# Mutating a minibinder against a Cupriavidus DUF930 protein

The starting design was an 80-residue minibinder, modelled with its β-sheet lying against a DUF930 domain-containing protein from Cupriavidus.

Target sequence: MARSNRLHRALLAALVATAAYPAAAQDSSPLTDSQRQALDRAIGTLRTPADRNVASQWSDARKVAEVMCRPLALQELKRTDAKVDRVFLGDDTPQSLSLKGNTVLEGNGQARGRSGWRNFTFTCLLDAQTARATAFEATFEGRK

Starting design: MRIQFTLSNKRGEDVTAEDLHALFAAARGDADEFVELLRARFPAFVVEFEDTQPGMIIITPPDDPDDGVDVRVFPPAGAQ

Co-folded model of the target and the binder:
Amino acid sequence: MARSNRLHRALLAALVATAAYPAAAQDSSPLTDSQRQALDRAIGTLRTPADRNVASQWSDARKVAEVMCRPLALQELKRTDAKVDRVFLGDDTPQSLSLKGNTVLEGNGQARGRSGWRNFTFTCLLDAQTARATAFEATFEGRK
Amino acid sequence: MRIQFTLSNKRGEDVTAEDLHALFAAARGDADEFVELLRARFPAFVVEFEDTQPGMIIITPPDDPDDGVDVRVFPPAGAQ
């Protein structure tokens, strides 16, 4: 009992000392408990500890893209091109995905469809309570 | 050279992140060697390499095109 109390005080004091973080950290609104649990559950179903460790170190934006948005993206893009069978959201740079609060993921991506791979920008809407993606809209870059 | 990959959606014995990282390291930055290692490791899957920017490797079970793993291969730093 006394040990846990000292750990709580020490942790709180250290966090308070670093609480001079700019308000920008507050502007990047954290995911809800429901969203966090959905991401943790999906990562927890990976079979090996190495896989779980790799995915757990992804940014929240990449986790949301892979777990919530990409499945819906495939479904939605098939509606406009039935040959769509592959979708990538983002790349390995932090600029390729932007999580706006906990309700919008924006970024770039690629889809393989009738004319091969085509680049797009996208918006993915999220329901913070159900932890699901609810809409996906893509704008494809130029055509030849 | 770096890789980005998608999570497997469906199969319990699908391509894993551990496999991808180990084979990528064994390929020592050669995308053609990486594809050959993937084909040898996953003979039940179709492995395609598409010459795009970034390069695309698609690892698909033959009976479910929506399953499997997609891998994006980036050239060394400065090409992103």
């Amino acid at each position: 009992m006394a040990r846990s109390n000292r750990l709580h005080r020490a942790l709180l004091a250290a966090l308070v000392a670093t609480a001079a973080y700019p308000a920008a950290a507050q502007d990047s609104s954290p995911l809800t408990d429901s969203q966090r649990q959905a991401l943790d559950r999906a990562i927890g179903t990976l079979r090996t500890p190495a896989d779980r460790n790799v995915a757990s170190q992804w940014s929240d934006a990449r986790k949301v893209a892979e777990v919530m948005c990409r499945p819906l993206a495939l479904q939605e893009l098939k509606r406009t091109d039935a040959k769509v069978d592959r979708v990538f959201l983002g790349d390995d740079t932090p600029q390729s995905l932007s999580l706006k609060g906990n309700t919008v993921l924006e970024g770039n991506g690629q889809a393989r469809g009738r004319s091969g791979w085509r680049n797009f920008t996208f918006t993915c809407l999220l329901d913070a309570q159900t932890a699901r993606a609810t809409a996906f809209e893509a704008t494809f870059e130029g055509r030849k | 050279m770096r890789i980005q990959f998608t999570l497997s959606n469906k199969r319990g014995e699908d391509v894993t992140a551990e496999d991808l990282h180990a084979l990528f390291a064994a390929a020592r930055g050669d995308a053609d060697e990486f594809v050959e290692l993937l084909r040898a490791r996953f003979p039940a899957f179709v492995v395609e390499f598409e010459d795009t920017q970034p390069g695309m490797i698609i690892i698909t079970p033959p009976d479910d095109p929506d399953d499997g793993v997609d891998v994006r291969v980036f050239p060394p730093a400065g090409a992103q």

The binder's first strand and the following loop reached the target's helical region, where binder F5 rested on target V54 and binder L7 on target L46 and W58. Across the sheet, binder M56 and I58 covered a patch formed by target R86, F88, Q110, R112 and W117. Salt bridges joined binder E48 and E50 to target R112, binder D70 to target R86, and binder R2 to target D92.

All structures and binding changes described here were computed, and none was confirmed by measurement. Each step mutated the working design, meaning the best design so far, and was compared with it.

## Step 1: D70W

Binding was evaluated for D70W, which was predicted to hurt it. Binder D70, on the fourth strand, had lain against target R86 and F88 and formed a salt bridge with that arginine. The variant could not be placed reliably, so its contacts were unknown. Tryptophan removed the charge and added much bulk, and either could have been responsible. The mutation was discarded.

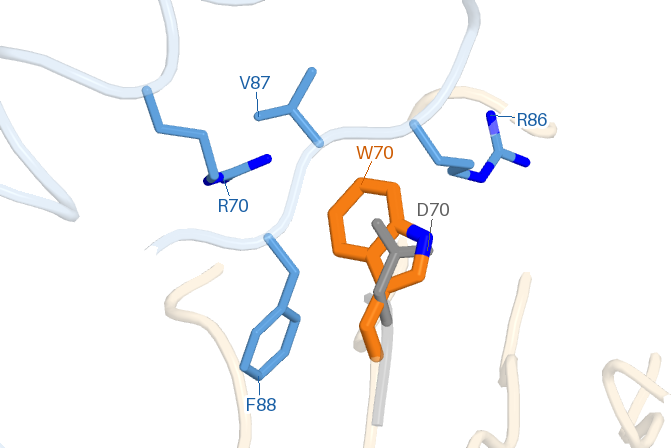
D70W with target R70, R86, V87 and F88, showing the old side chain in gray, the new one in orange and target residues in blue. Dashes in these pictures mark polar contacts in a single prediction; some don't hold up in repeat predictions, and the text doesn't count them.

## Step 2: T6E

With T6E applied, predicted binding was reduced. Binder T6, in the loop after the first strand, had nestled against target E66, R70 and F88. No dependable arrangement emerged for the variant. Glutamate might have been too long for the site or repelled by target E66, despite the nearby arginine. Threonine stayed.

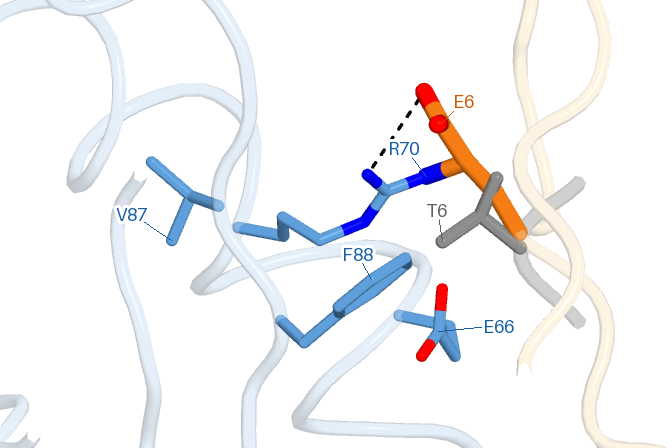
T6E beside target E66, R70, V87 and F88.

## Step 3: N9Y

The N9Y variant bound the target better in the prediction. Binder N9, further along the same loop, had hydrogen-bonded to target R70. Tyrosine instead lay against target A42 and L46 and hydrogen-bonded to the alanine's backbone. A ring tipped with a hydroxyl can cover nonpolar surface while still making a polar contact, which plausibly explained the gain.

Elsewhere, binder L7 picked up target E66, while binder Q53 and T60 lost their hydrogen bonds to the target. N9Y entered the working design.

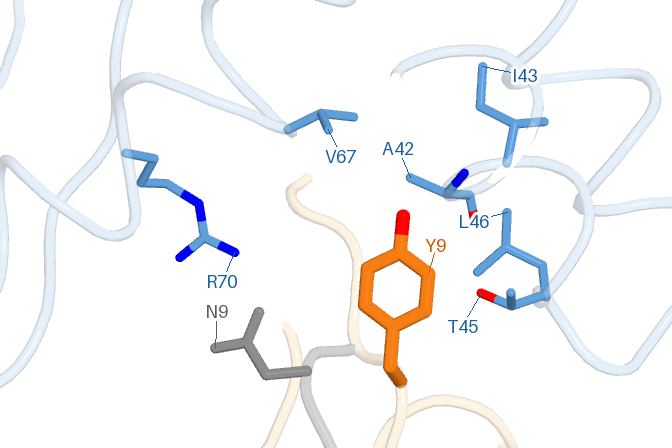
N9Y among target A42, I43, T45, L46, V67 and R70.

## Step 4: T6S

The computed effect of T6S was weaker binding. Binder T6 had been touching target R70 and F88, whereas serine hydrogen-bonded to the arginine and left the ring. Binder E50 and I58 also lost their packing against target W117.

New polar links, from binder T60 to target R86 and from binder D70 to target R70, did not compensate. Serine lacks threonine's methyl group, so that small piece of nonpolar surface may have mattered. T6S was dropped.

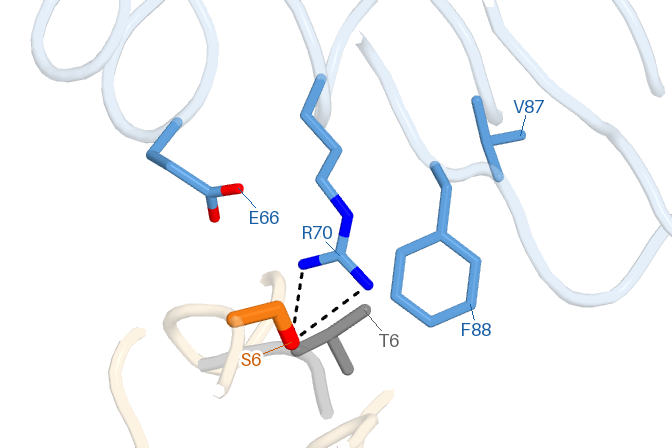
T6S with target E66, R70, V87 and F88.

## Step 5: M56K

Once the binder acquired M56K, the complex was predicted to be more stable. Binder M56, on the third strand, had rested on target F88 and W117. Lysine kept both contacts and added packing and a hydrogen bond with target Q110. Its long carbon chain probably stood in for methionine against the rings, while its amino group supplied a polar tip.

Binder T6 and Y9 also gained hydrogen bonds to target R70, and binder F5 gained contact with target V54, though binder T52 left target W117. M56K was carried forward with N9Y.

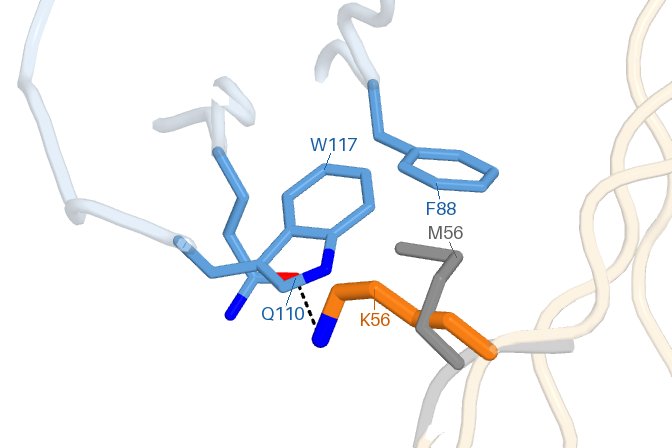
M56K alongside target F88, Q110 and W117.

## Step 6: E13V

Following E13V, the target was expected to be bound worse than by the working design. Binder E13, in a loop, had only grazed target R47, and valine did the same, so the local contacts did not explain the result. Further away, binder T6 and Y9 lost their hydrogen bonds to target R70, and binder L7 left target E66, perhaps because the loop shifted. Glutamate was retained.

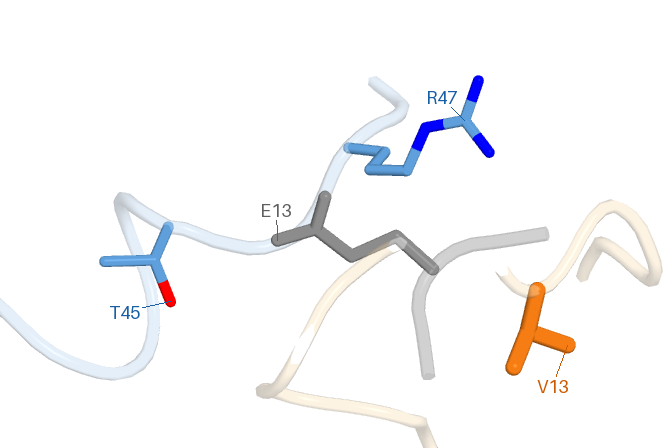
E13V near target T45 and R47.

## Step 7: Q4D

When Q4D was evaluated, it hurt predicted binding badly. Binder Q4, on the first strand, had hydrogen-bonded to the backbone of target D91. The variant had no trustworthy placement. Aspartate is shorter, lacks glutamine's hydrogen-bond donor and would have brought negative charge toward target D91 and D92, all plausible costs. The mutation was rejected.

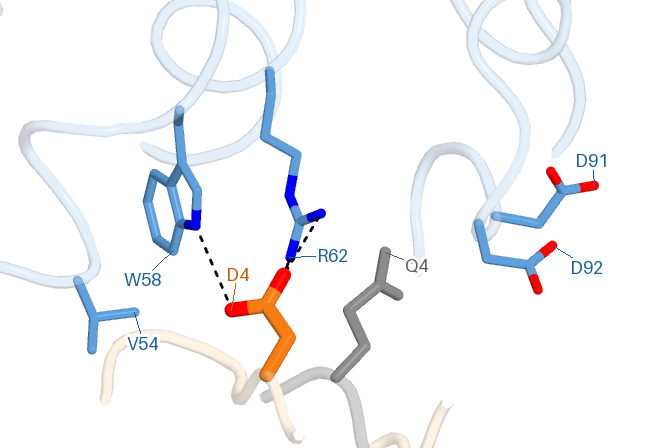
Q4D with target V54, W58, R62, D91 and D92.

## Step 8: T16K/E50Q/R72G

With T16K/E50Q/R72G applied, modelled binding was greatly reduced. Binder T16, in a loop, had touched target D51. Binder E50, on the second strand, had engaged target R112 and W117. Binder R72, on the fourth strand, had lain on target F88 and hydrogen-bonded to the backbone of target G90.

How the variant sat was uncertain. The mutations altered three charges and removed a long side chain from the sheet, and no single one could be blamed. None was kept.

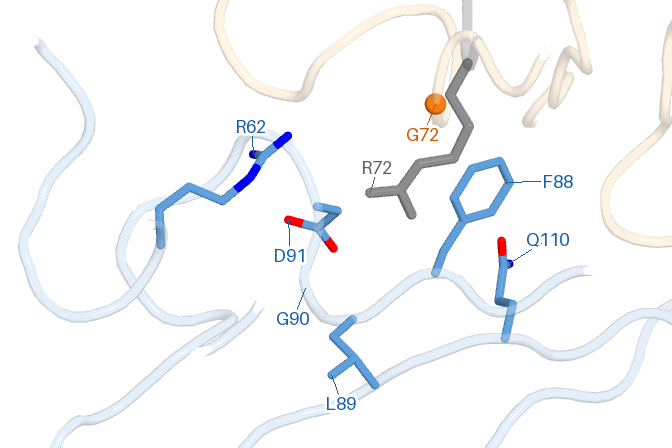
R72G with target R62, F88, L89, G90, D91 and Q110.

## Step 9: T6K

The T6K variant was predicted to bind far worse. Binder T6 had hydrogen-bonded to target R70 and fitted against both it and target F88. With lysine, no convincing complex emerged. Repulsion from the arginine was possible, but glutamate had also done poorly here, which suggested that length was a problem with either charge. The working design was unchanged.

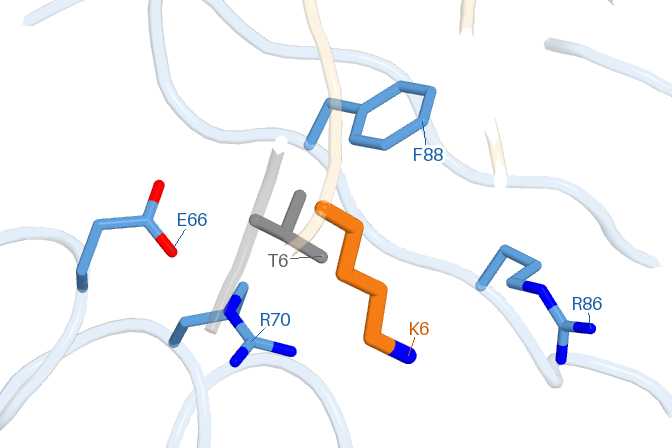
T6K beside target E66, R70, R86 and F88.

## Step 10: E50Y

The expected effect of E50Y was much weaker binding. Binder E50 had formed a salt bridge with target R112, and had both touched and hydrogen-bonded to target W117. Tyrosine still lay against the tryptophan but lost the hydrogen bond to it, and offered the arginine only a neutral hydrogen-bond partner. Binder I58 also lost contact with target R112. An aromatic ring apparently could not replace the carboxylate, and glutamate stayed.

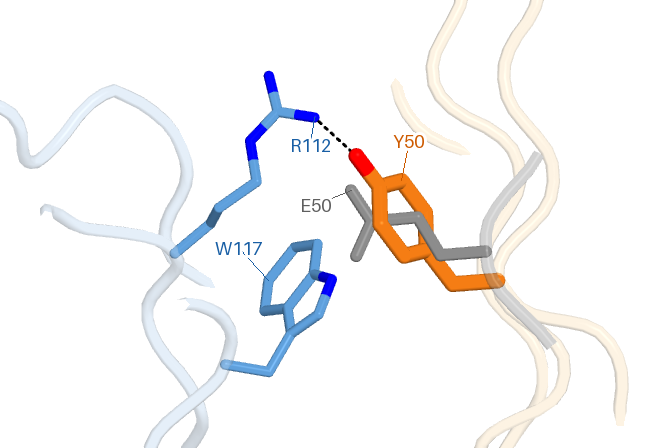
E50Y next to target R112 and W117.

## Step 11: F74Y

With F74Y in the binder, the modelled complex was much less stable. Binder F74, on the fourth strand, had leaned on target D91 and D92. Tyrosine kept only the latter and hydrogen-bonded to its backbone.

Elsewhere, binder F5 left target W58, and hydrogen bonds disappeared between binder T6 and target R70 and between the binder's L7 backbone and target E66. Accommodating the hydroxyl may have shifted the binder, costing more than the new bond returned. F74Y was set aside.

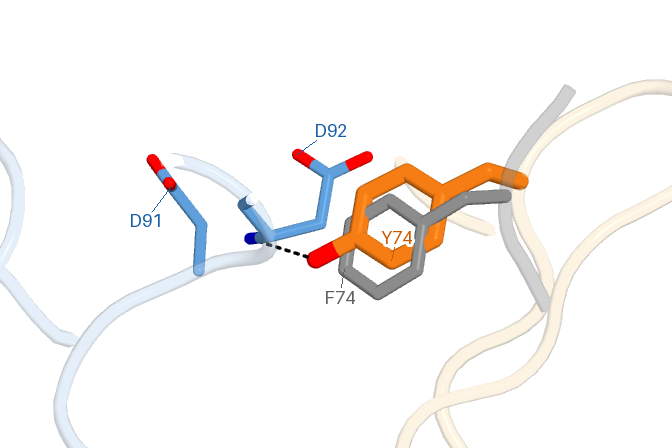
F74Y with target D91 and D92.

## Step 12: E50M

Following E50M, predicted binding fell far below that of the working design. The variant's position on the target was unresolved. Methionine has roughly glutamate's reach, but could not have reproduced the salt bridge to target R112 and would have been a poor hydrogen-bond partner for target W117. Together with E50Y, this pointed to a need for the carboxylate itself, and binder E50 remained.

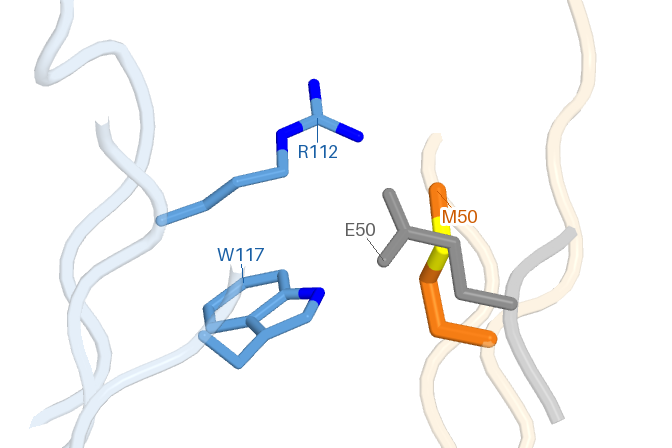
E50M beside target R112 and W117.

## Step 13: T6H

Binding was computed for T6H, which hurt it severely. Histidine preserved threonine's contacts with target R70 and F88, including the hydrogen bond, and also reached target E66.

Its neighbours changed more: binder F5 left target W58, and binder L7 lost its packing and backbone hydrogen bond with target E66 while gaining target D51. The larger ring may have displaced the loop, consistent with a site that suited threonine's size. T6H was not adopted.

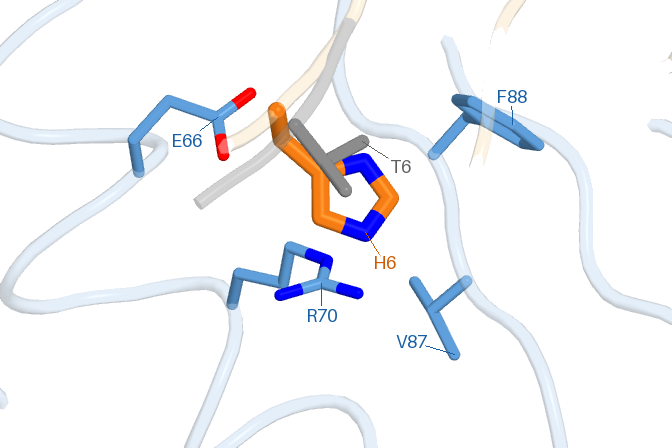
T6H among target E66, R70, V87 and F88.

## Step 14: D67Y

With D67Y applied, predicted binding dropped sharply. Binder D67, in the loop before the fourth strand, had hydrogen-bonded through its backbone to target R86, whereas tyrosine made no lasting contact. Binder L7 and Y9 also lost their links to target R70. A side chain can influence a backbone contact by shaping its loop, which may have happened here. Aspartate was kept.

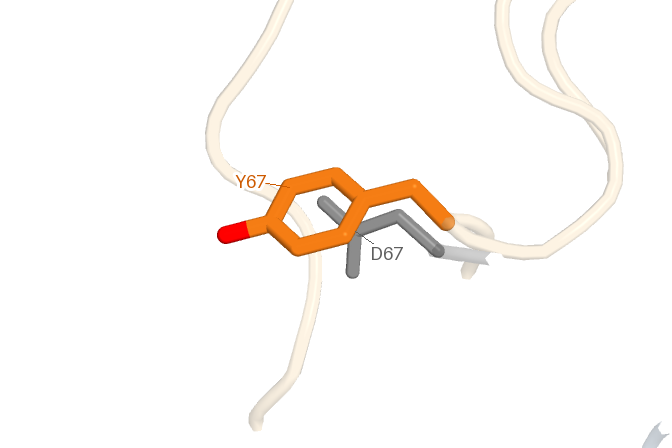
D67Y, with no target residue near enough to be drawn.

## Step 15: D70L

The D70L variant bound worse in the model. Binder D70 had by now formed salt bridges with target R70 and R86. Leucine preserved the packing against target R86 and F88 but could not pair with either charge. Binder I58 also left target R112 and W117, and binder Y9 lost its bond to the backbone of target V87.

Since both leucine and tryptophan had fallen short, the missing charge was the simplest shared explanation. D70L was discarded.

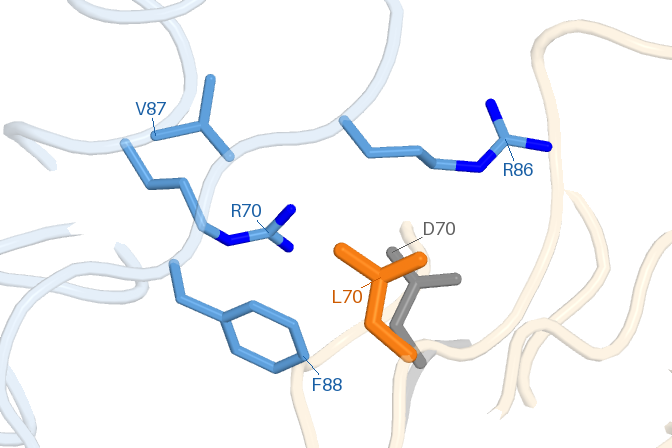
D70L with target R70, R86, V87 and F88.

## Step 16: Y9E

The predicted effect of Y9E was much weaker binding. In the working design, binder Y9 lay against target R70 and L74 and hydrogen-bonded to that arginine and to the backbone of target V87. Glutamate found no stable partner.

Binder T6, I58 and D67 lost contacts too, and binder D66 came close to the similarly charged target D85. The ring seemed to help seat the loop in a way glutamate could not, and tyrosine stayed.

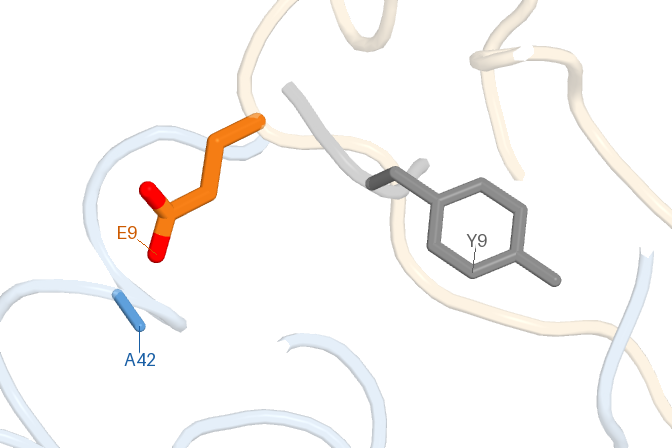
Y9E near target A42, with the old binder laid onto the new pose.

## Step 17: T60P

Once the binder acquired T60P, the complex was expected to be far less stable. Binder T60, on the third strand, had hydrogen-bonded to target R86. No reliable placement was found for the variant. Proline lacks both the hydroxyl and the backbone NH used in strand pairing, so it may have disturbed the sheet as well as the interface. It was rejected.

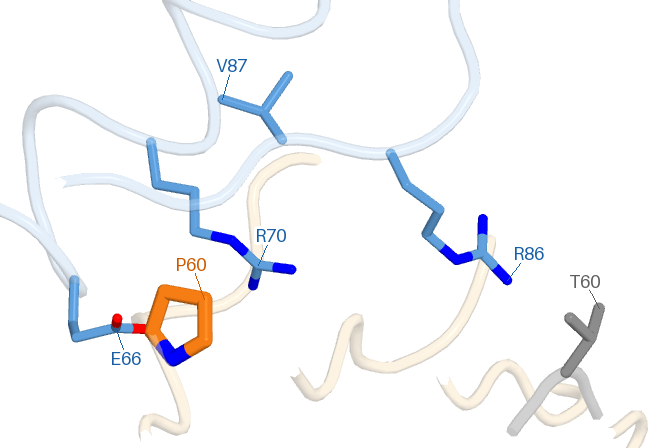
T60P with target E66, R70, R86 and V87, the variant laid onto the earlier design's pose.

## Step 18: E18D/D32A/G55S

Following E18D/D32A/G55S, the target was predicted to be bound far better than by the working design. Binder E18, in the first helix, had touched target A50 and made a backbone hydrogen bond to target D51. Aspartate kept only the former contact. Binder positions 32, in the second helix, and 55, on the third strand, had no persistent target contact before or after.

Elsewhere, binder R2, L7 and Y9 gained packing against target D92, D51 and L46, respectively. Binder F5 left target W58, and binder T6 and L7 lost hydrogen bonds. These exchanges did not clearly explain so large a gain. Alanine generally favors helices, and serine suits strands better than glycine, so the fold may have benefited, but no mutation could be credited alone. All three were kept.

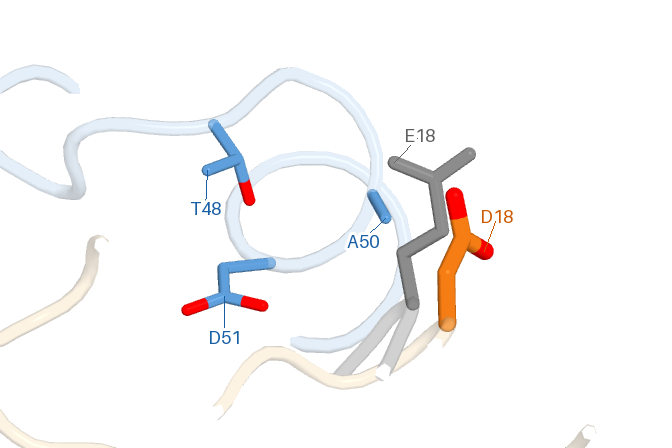
E18D with target T48, A50 and D51.

## The final design: N9Y/E18D/D32A/G55S/M56K

The best design overall carried these five mutations. Its interface was modelled with confidence, and its predicted binding was far better than that of the starting design.

Final sequence: MRIQFTLSYKRGEDVTADDLHALFAAARGDAAEFVELLRARFPAFVVEFEDTQPSKIIITPPDDPDDGVDVRVFPPAGAQ

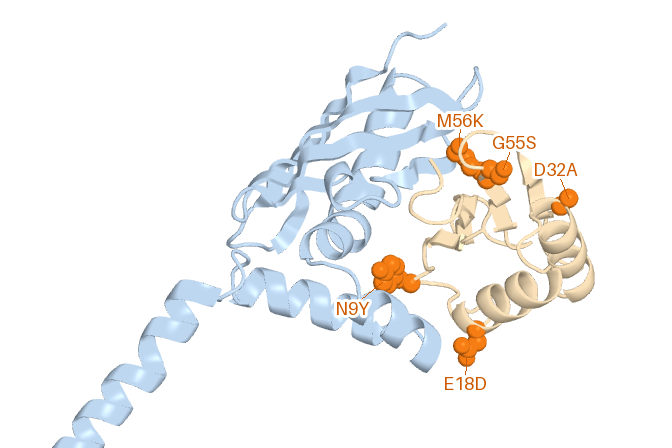
The whole final complex, with the target in pale blue, the binder in pale orange and the side chains that differ from the start as orange spheres.

## What this target wants from a binder

The predictions favored carboxylates facing the target's arginines: binder E50 at target R112 and W117, and binder D70 at target R86. Binder E48 and I58 contacted the same region but were never varied. Beside them, lysine was preferred to methionine at binder position 56, where it lay along target F88 and W117 and hydrogen-bonded to target Q110.

Near the binder's N-terminus, the favored residues were glutamine at position 4, compact threonine at 6 and tyrosine at 9. The tyrosine's partners varied between models, and it ended beside binder L7 on target L46. Toward target D91 and D92, phenylalanine was preferred to tyrosine at binder position 74. E18D/D32A/G55S was supported only as a set.

The predictions argued against replacing binder E50 or D70 with uncharged residues, putting an acid at binder position 4 or 9, and making binder T6 larger or smaller. They also disfavored proline at binder position 60 and the loop mutations E13V and D67Y. A new hydrogen bond alone was a poor guide, since predicted binding could still fall when contacts elsewhere were lost.